# Mutating a nanobody against a PqqD family chaperone

The target is a lasso peptide biosynthesis PqqD family chaperone from Chloroflexota.

Target sequence: MITLKSSVVYNSQHVVATEVDQDVVILNSQSGKYFGLDEVGARVWELVQTPQRVEDIVETIYNEYDVDKQQCQEDLTLLLEQLQESGLVQVL

Starting nanobody, numbered sequentially along the chain: QVQLVESGGGLVQVGGSLRLSCVVSGSFSSSYSMGWYRQAPGKRREMVADIRSTGTIYYAGSVKGRFTISRDNAKKTSYLQMNNVKPEDTGVYYCRLGDFDIYWGQGTQVTVSS

In silico complex, binder last:
């Protein structure tokens, strides 16, 4: 499973991302699925364009928004697991 | 189909308060995130507050301590309580629903006057 010590990055071989009307829309070209991301999700997506430790993602988001840190950790870990299940992110 | 209808916008004096509501009609899941965004003239739409599907609440730093988001899943409604408003809070406020499937309302104008 994904933990704070995990390193993650987007799945560059099968993913095409674009902005539509200020929303980030991601296509998994292998599955044909589209995914839309809210602002926090889009920021996480921006960070995982290069390899990132999950704890560093959490620290970045925590510093950019007013949010409880422990809840932020849980929320972002779940988001990354969902992105992994959808083929958009891989664990290194 | 899913529709989002915002209400409660209008004119408010600096330092005053305003409460926005967003009612969802159609399909709804309590696991969807619900949020409020705003757009000032000539600027990009920015997140103000979001309740993510986990229940985690995020606020933009610019509204820290002044705005409160809440939701009532039984009524399919999210609320944005705006307190101690400032001129920079002027803009069109949009309700947003969903994480991967995204729905937007048409917006409600908030104008902060001195």
């Amino acid at each position: 499973m994904i933990t704070l010590k995990s390193s993650v990055v987007y799945n560059s071989q099968h993913v095409v991302a674009t902005e539509v009307d200020q929303d980030v829309v991601i296509l998994n070209s292998q599955s044909g699925k589209y995914f839309g991301l809210d602002e926090v999700g889009a920021r996480v997506w921006e960070l995982v364009q290069t390899p990132q430790r999950v704890e560093d993602i959490v620290e970045t988001i925590y510093n950019e928004y007013d949010v409880d840190k422990q809840q932020c950790q849980e929320d972002l870990t779940l988001l990354l697991e969902q992105l992994q299940e959808s083929g958009l992110v891989q664990v290194l | 189909q899913v529709q989002l209808v915002e209400s409660g916008g209008g004119l408010v004096q600096v330092g005053g308060s305003l409460r926005l509501s967003c009612v969802v009609s159609g399909s709804f899941s309590s696991s969807y995130s619900m949020g409020w965004y705003r757009q000032a003239p000539g600027k990009r739409r920015e997140m103000v507050a979001d309740i993510r599907s986990t229940g985690t609440i995020y606020y933009a730093g610019s509204v820290k301590g002044r705005f409160t988001i809440s939701r009532d899943n039984a009524k399919k409604t999210s609320y944005l309580q705006m307190n101690n408003v400032k001129p920079e809070d002027t803009g069109v406020y949009y309700c947003r629903l969903g994480d991967f499937d995204i729905y937007w309302g048409q917006g409600t104008q908030v104008t902060v006057s001195s």

All structures here, and all verdicts on whether binding rises, falls or holds, are computed rather than measured.

## 1. R96Y and F100A

The starting design is our first reference. In its CDR3, R96 touches target D38, while F100 lies against target F35, L37, Q82 and L83 and shares a backbone hydrogen bond with G36. What do R96Y and F100A do together?

Result: They are predicted to weaken binding greatly. Y96 still meets target D38, but A100 only grazes G36. The missing ring is a plausible cause, though neither mutation is tested alone.

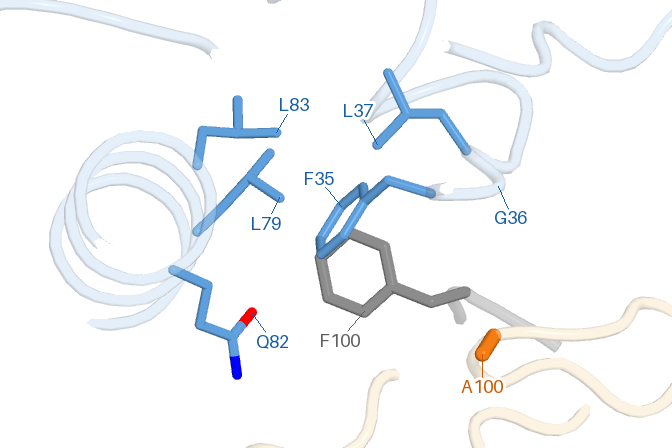
F100A near target F35, G36, L37 and L83, with the old side chain gray, the new one orange and target residues blue. Each close-up shows one of several predicted models, with close polar atoms joined by dashes; the text follows the consensus of the predictions, so the two can differ.

## 2. T56F and F100Y

In CDR2, T56 touches target Q71 and D75 and hydrogen-bonds to the Q71 backbone. What if T56F comes with F100Y, which adds a hydroxyl to the ring beside target L37 and L83?

Result: The modelled interface deteriorates sharply. F56 adds contact with target E74 but loses the hydrogen bond, Y100 keeps only target F35, and binder R44 lets go of target E19 and Q22. Either mutation could be responsible.

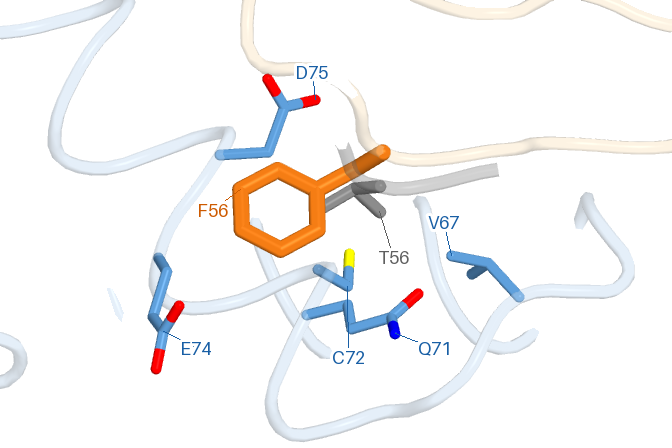
T56F beside target Q71, E74 and D75.

## 3. Y58K

Y58 in CDR2 sits among target V40, Y65, V67, C72 and D75, hydrogen-bonding to the last. How does Y58K fare beside that aspartate?

Result: A large drop in affinity is expected, and the binder cannot be placed reliably. A flexible, charged chain probably cannot replace a ring among mostly nonpolar neighbours.

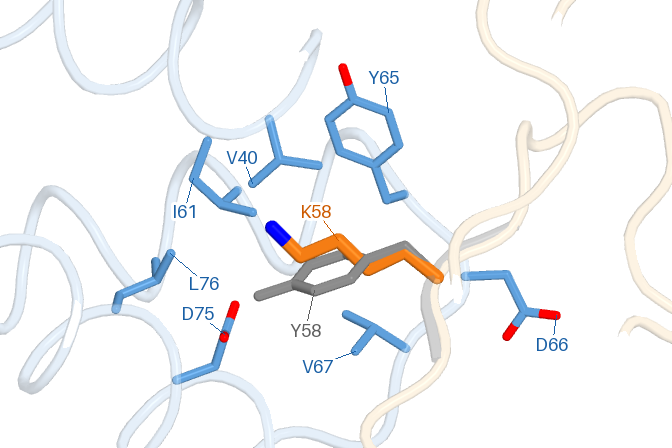
Y58K, overlaid on the reference pose, near target V40, Y65, V67 and D75.

## 4. F100L

Binder F100 reaches from target F35 across to L83. What happens with F100L, smaller but still hydrophobic?

Result: The mutation is predicted to be harmless, and the reference stays. L100 keeps only the contact with target F35, suggesting that the ring's wider reach is dispensable.

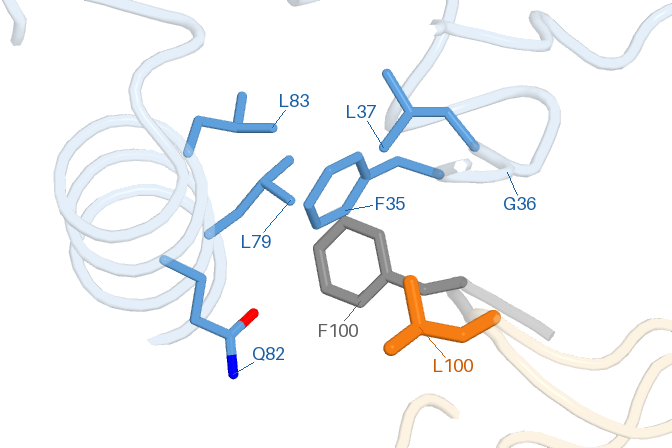
F100L with target F35, L37, Q82 and L83.

## 5. Y59W

The backbone of CDR2 residue Y59 hydrogen-bonds to that of target D66. Does the larger ring of Y59W matter?

Result: It is predicted to weaken binding. W59 retains the bond and adds contact with target D66, so the contacts do not explain the loss.

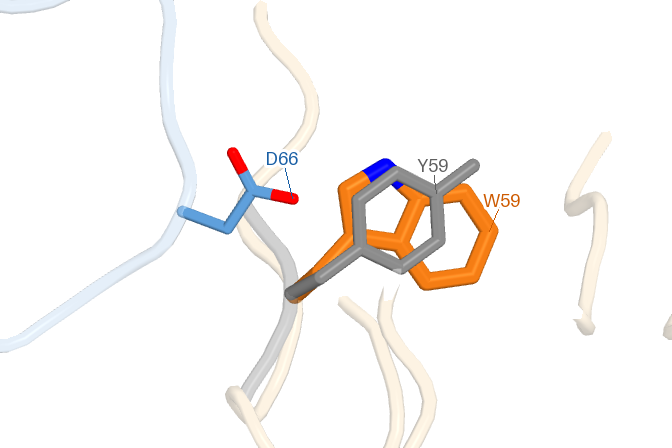
Y59W beside target D66.

## 6. Y58V and F100T

Binder Y58 rests against target V40, Y65 and V67, and binder F100 against target F35 and L37. What do the short, branched side chains of Y58V and F100T bring?

Result: The pair is expected to reduce affinity severely, and no dependable binding position emerges. Both rings are gone, so their shares of the loss cannot be separated.

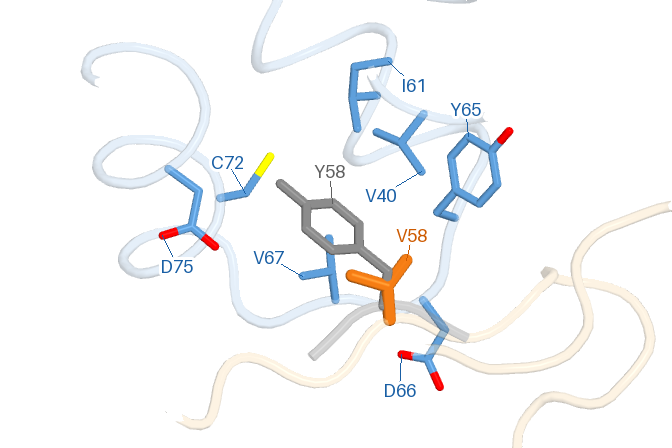
Y58V with target V40, Y65, V67 and D75.

## 7. I57R

I57 in CDR2 only brushes target D66, V67 and Q71. What does a positive charge, through I57R, do here?

Result: Predicted binding is essentially unchanged, and the mutation is not kept. R57 is just as marginal and forms no salt bridge with target D66, which probably explains the indifference.

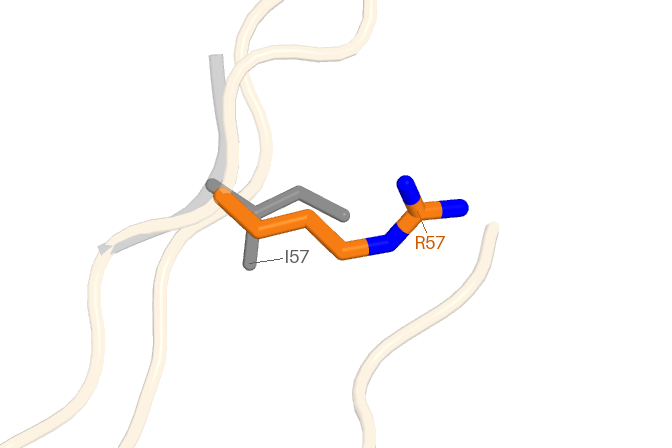
I57R, with no target residue close enough to draw.

## 8. Y59L

Binder Y59 meets target D66 backbone to backbone. What follows when Y59L removes the ring?

Result: The modelled interface holds steady, as does the reference. L59 makes the same backbone bond, which apparently needs no aromatic side chain.

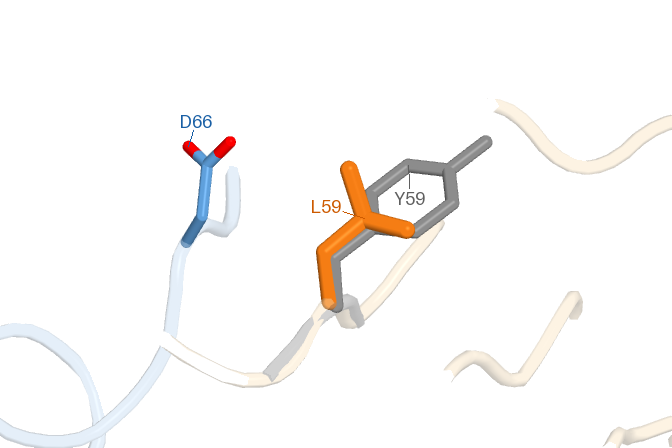
Y59L beside target D66.

## 9. F100L and I102F

In CDR3, I102 touches target G36, next to where F100 meets target F35 and L37. What if F100L and I102F shift the ring two positions along?

Result: The pair is predicted to strengthen binding and becomes the reference. L100 touches target F35, F102 spans target D23 and G36, and binder R45 gains a salt bridge to D23. Since F100L alone is neutral, the gain probably comes from the longer reach of F102, at least alongside L100.

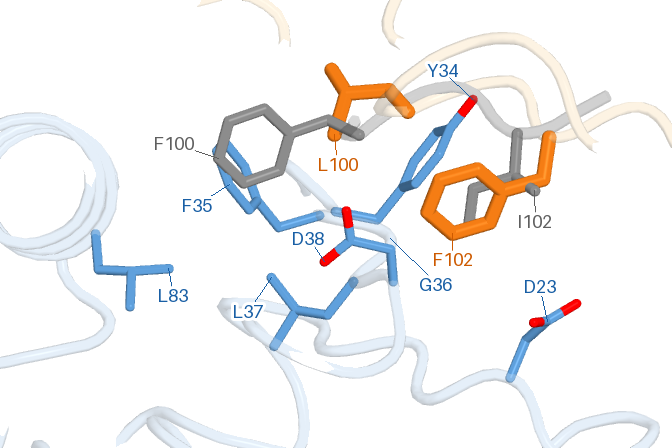
F100L and I102F with target D23, F35, G36 and L37.

## 10. T56A

Binder T56 hydrogen-bonds to the backbone of target Q71. How does T56A, which removes the hydroxyl, fare?

Result: Affinity is expected to stay about level, and T56 remains. A56 still touches target Q71 and D75, so the bond seems optional. Elsewhere, binder R52 picks up target V40, while binder R45 loses its bridge to target D23.

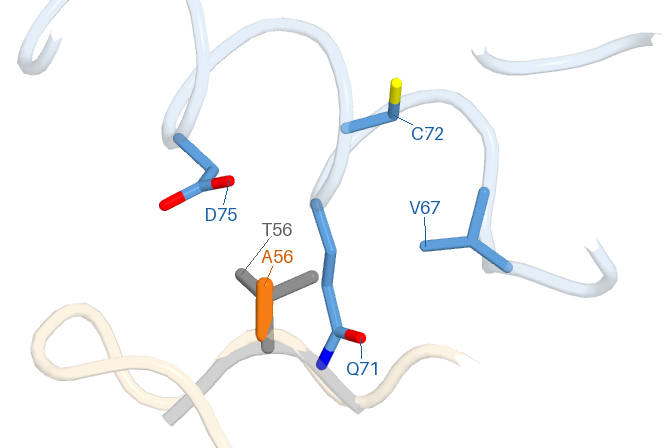
T56A beside target Q71 and D75.

## 11. Y58T and Y59F

Binder Y58 contacts target V40, Y65, V67 and D75, and its neighbour Y59 pairs with target D66. What comes of combining Y58T with Y59F?

Result: The modelled interface deteriorates badly, leaving the binder's placement uncertain. Earlier variants point to the lost ring at 58, although this pair does not isolate it.

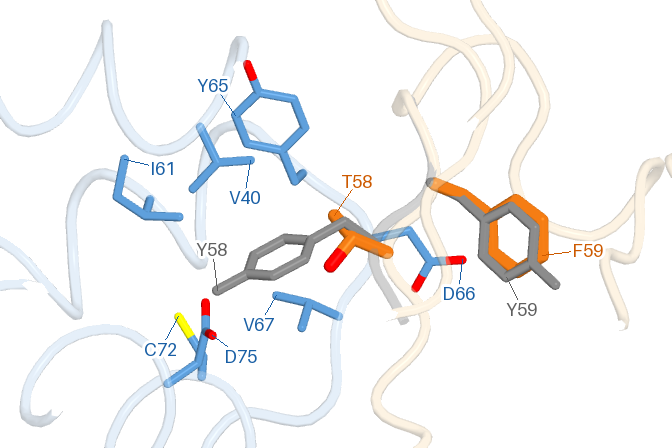
Y58T and Y59F, overlaid on the reference pose, near target Y65, D66, V67 and D75.

## 12. Y59D

Binder Y59 holds target D66 through the main chain. Does side-chain charge count when we make Y59D?

Result: The mutation is predicted to be very harmful, and no trustworthy complex emerges. Since leucine is tolerated, repulsion from target D66 is a likelier cause than loss of the ring.

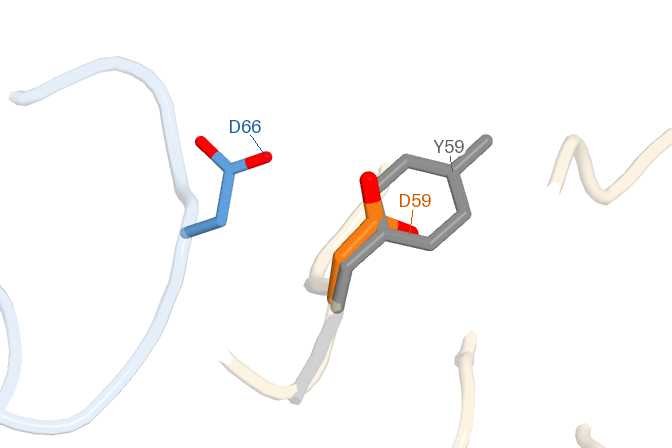
Y59D, overlaid on the reference pose, beside target D66.

## 13. Y58H

Binder Y58 offers a ring to target V40, Y65 and V67 and a hydrogen bond to D75. Histidine is also aromatic and can hydrogen-bond, so what does Y58H do?

Result: Binding is predicted to weaken greatly, with no reliable placement. Histidine is probably too short and polar to fill the nonpolar patch while reaching target D75.

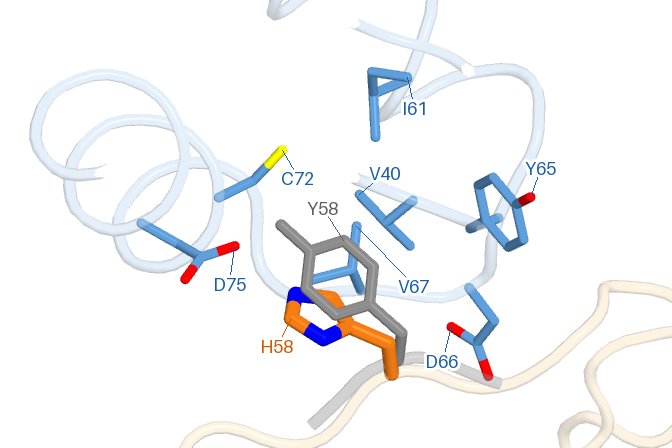
Y58H, overlaid on the reference pose, near target V40, Y65, V67 and D75.

## 14. R96H and L100V

Binder R96 touches target D38, and binder L100 touches target F35. What happens when R96H and L100V shorten both?

Result: The pair is predicted to be harmless but is not carried forward. H96 hydrogen-bonds to target D23, while V100 merely skims Y34 and G36. Binder Y37, R52 and Y58 gain contacts as Y37, R45 and T56 lose polar bonds, so the changes may cancel.

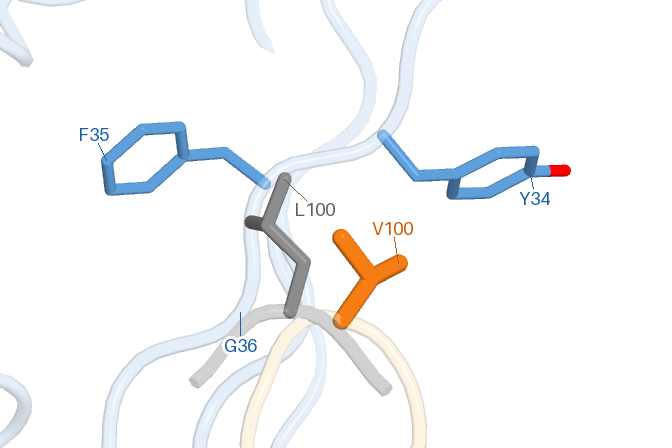
L100V with target Y34, F35 and G36.

## 15. S53G

S53 in CDR2 has no lasting contact with the target. Does removing its side chain with S53G make a difference?

Result: S53G is expected to enhance affinity and joins the reference. G53 makes no stable contact either. Binder T54 and T56 lose hydrogen bonds to target D75 and Q71, and binder Y58 leaves target C72. The contacts do not explain the gain; glycine may let the loop settle more comfortably.

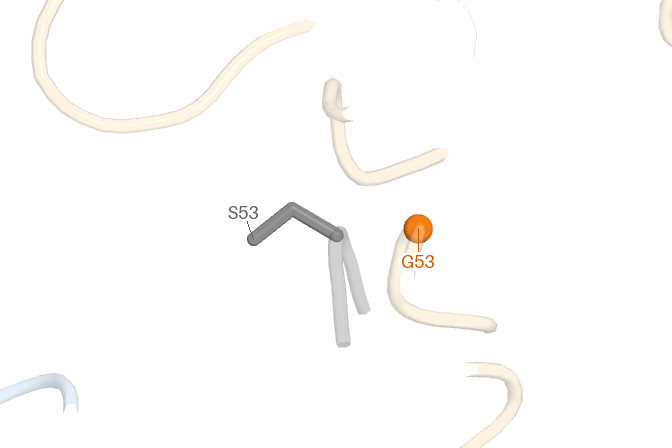
S53G, with no target residue close enough to draw.

## 16. I57L and L100I

Binder I57 lightly touches target D66, V67 and Q71. Binder L100 rests on target F35 and now shares a backbone hydrogen bond with G36. How do the isomer swaps I57L and L100I fare?

Result: The modelled interface deteriorates sharply. L57 stays peripheral, while I100 touches target Y34 and F35 but loses the G36 bond. Binder R96 gains a salt bridge to target D23. Branching near the backbone at 100 may be awkward, but valine is tolerated in variant 14, and I57L may contribute.

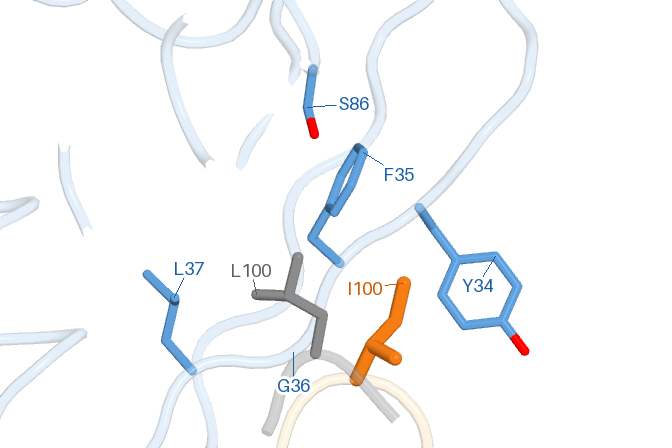
L100I with target Y34, F35, G36 and L37.

## 17. R52L

R52 in CDR2 forms salt bridges with target D38 and D75. What does the hydrophobic mutation R52L do?

Result: It is expected to reduce affinity greatly. L52 touches target D75, but both bridges vanish and binder Y58 loses its hold on D75. New polar bonds from binder R45, T54 and T56 apparently cannot replace a positive charge between two acids.

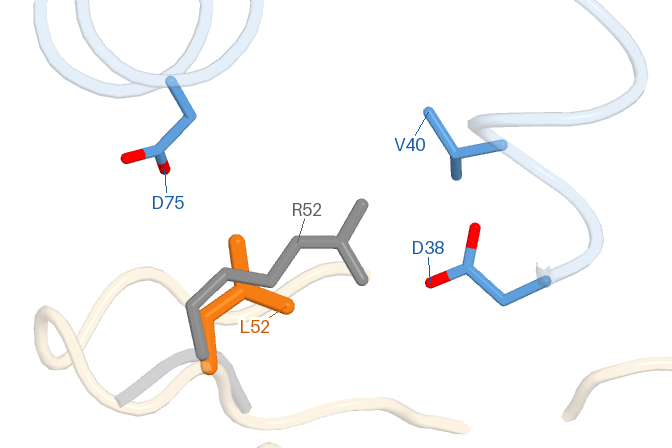
R52L with target D38, V40 and D75.

## 18. R96S and L100V

Binder R96 lies against target D38, and binder L100 engages target F35 and G36. What if L100V is paired with R96S?

Result: The combination is predicted to be very harmful. V100 keeps both interactions, but S96 has no consistent partner, and binder F102 shifts from target D23 and G36 to D38. Variant 14 suggests that serine is too small here, though that comparison also differs by S53G.

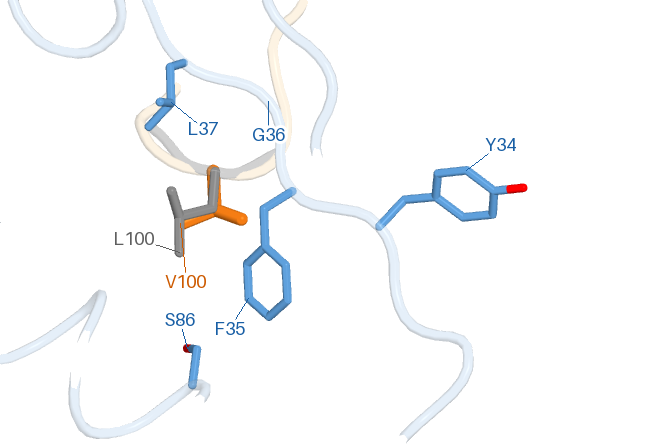
L100V with target Y34, F35, G36 and L37.

## What this target wants

The best design carries S53G, F100L and I102F. Its interface is confidently modelled, and it is predicted to bind far better than the starting nanobody.

Final sequence: QVQLVESGGGLVQVGGSLRLSCVVSGSFSSSYSMGWYRQAPGKRREMVADIRGTGTIYYAGSVKGRFTISRDNAKKTSYLQMNNVKPEDTGVYYCRLGDLDFYWGQGTQVTVSS

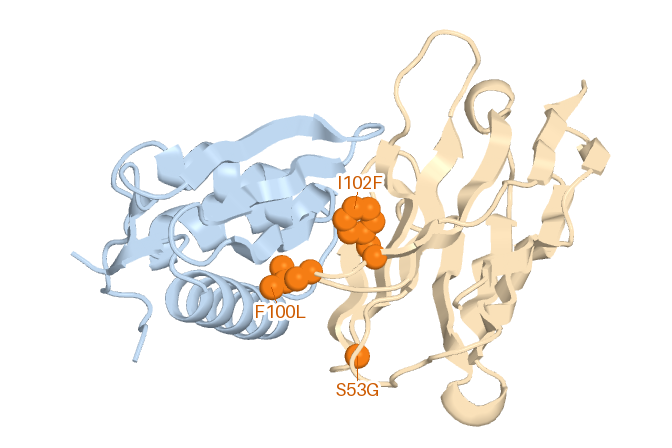
The final complex, with the target pale blue, the binder pale orange and the side chains that differ from the start as orange spheres.

In CDR2, the predictions favor arginine at 52, bridging target D38 and D75, and tyrosine at 58, covering target V40, Y65 and V67 while bonding to D75. They also favor glycine at 53, for reasons the contacts leave open. Alanine at 56, arginine at 57 and leucine at 59 are tolerated.

In CDR3, they favor leucine at 100 against target F35 and G36, phenylalanine at 102 across target D23 and G36, and probably arginine or histidine at 96. Framework residues Y37, R44, R45, M47, K64 and W104 also meet this acidic surface, but no variant changes them.

The predictions argue against lysine or histidine at binder position 58, leucine at 52, and aspartate or tryptophan at 59. Valine or threonine at 58, phenylalanine at 56, serine or tyrosine at 96, and alanine, threonine, tyrosine or isoleucine at 100 also deserve caution, though that evidence comes only from paired mutations.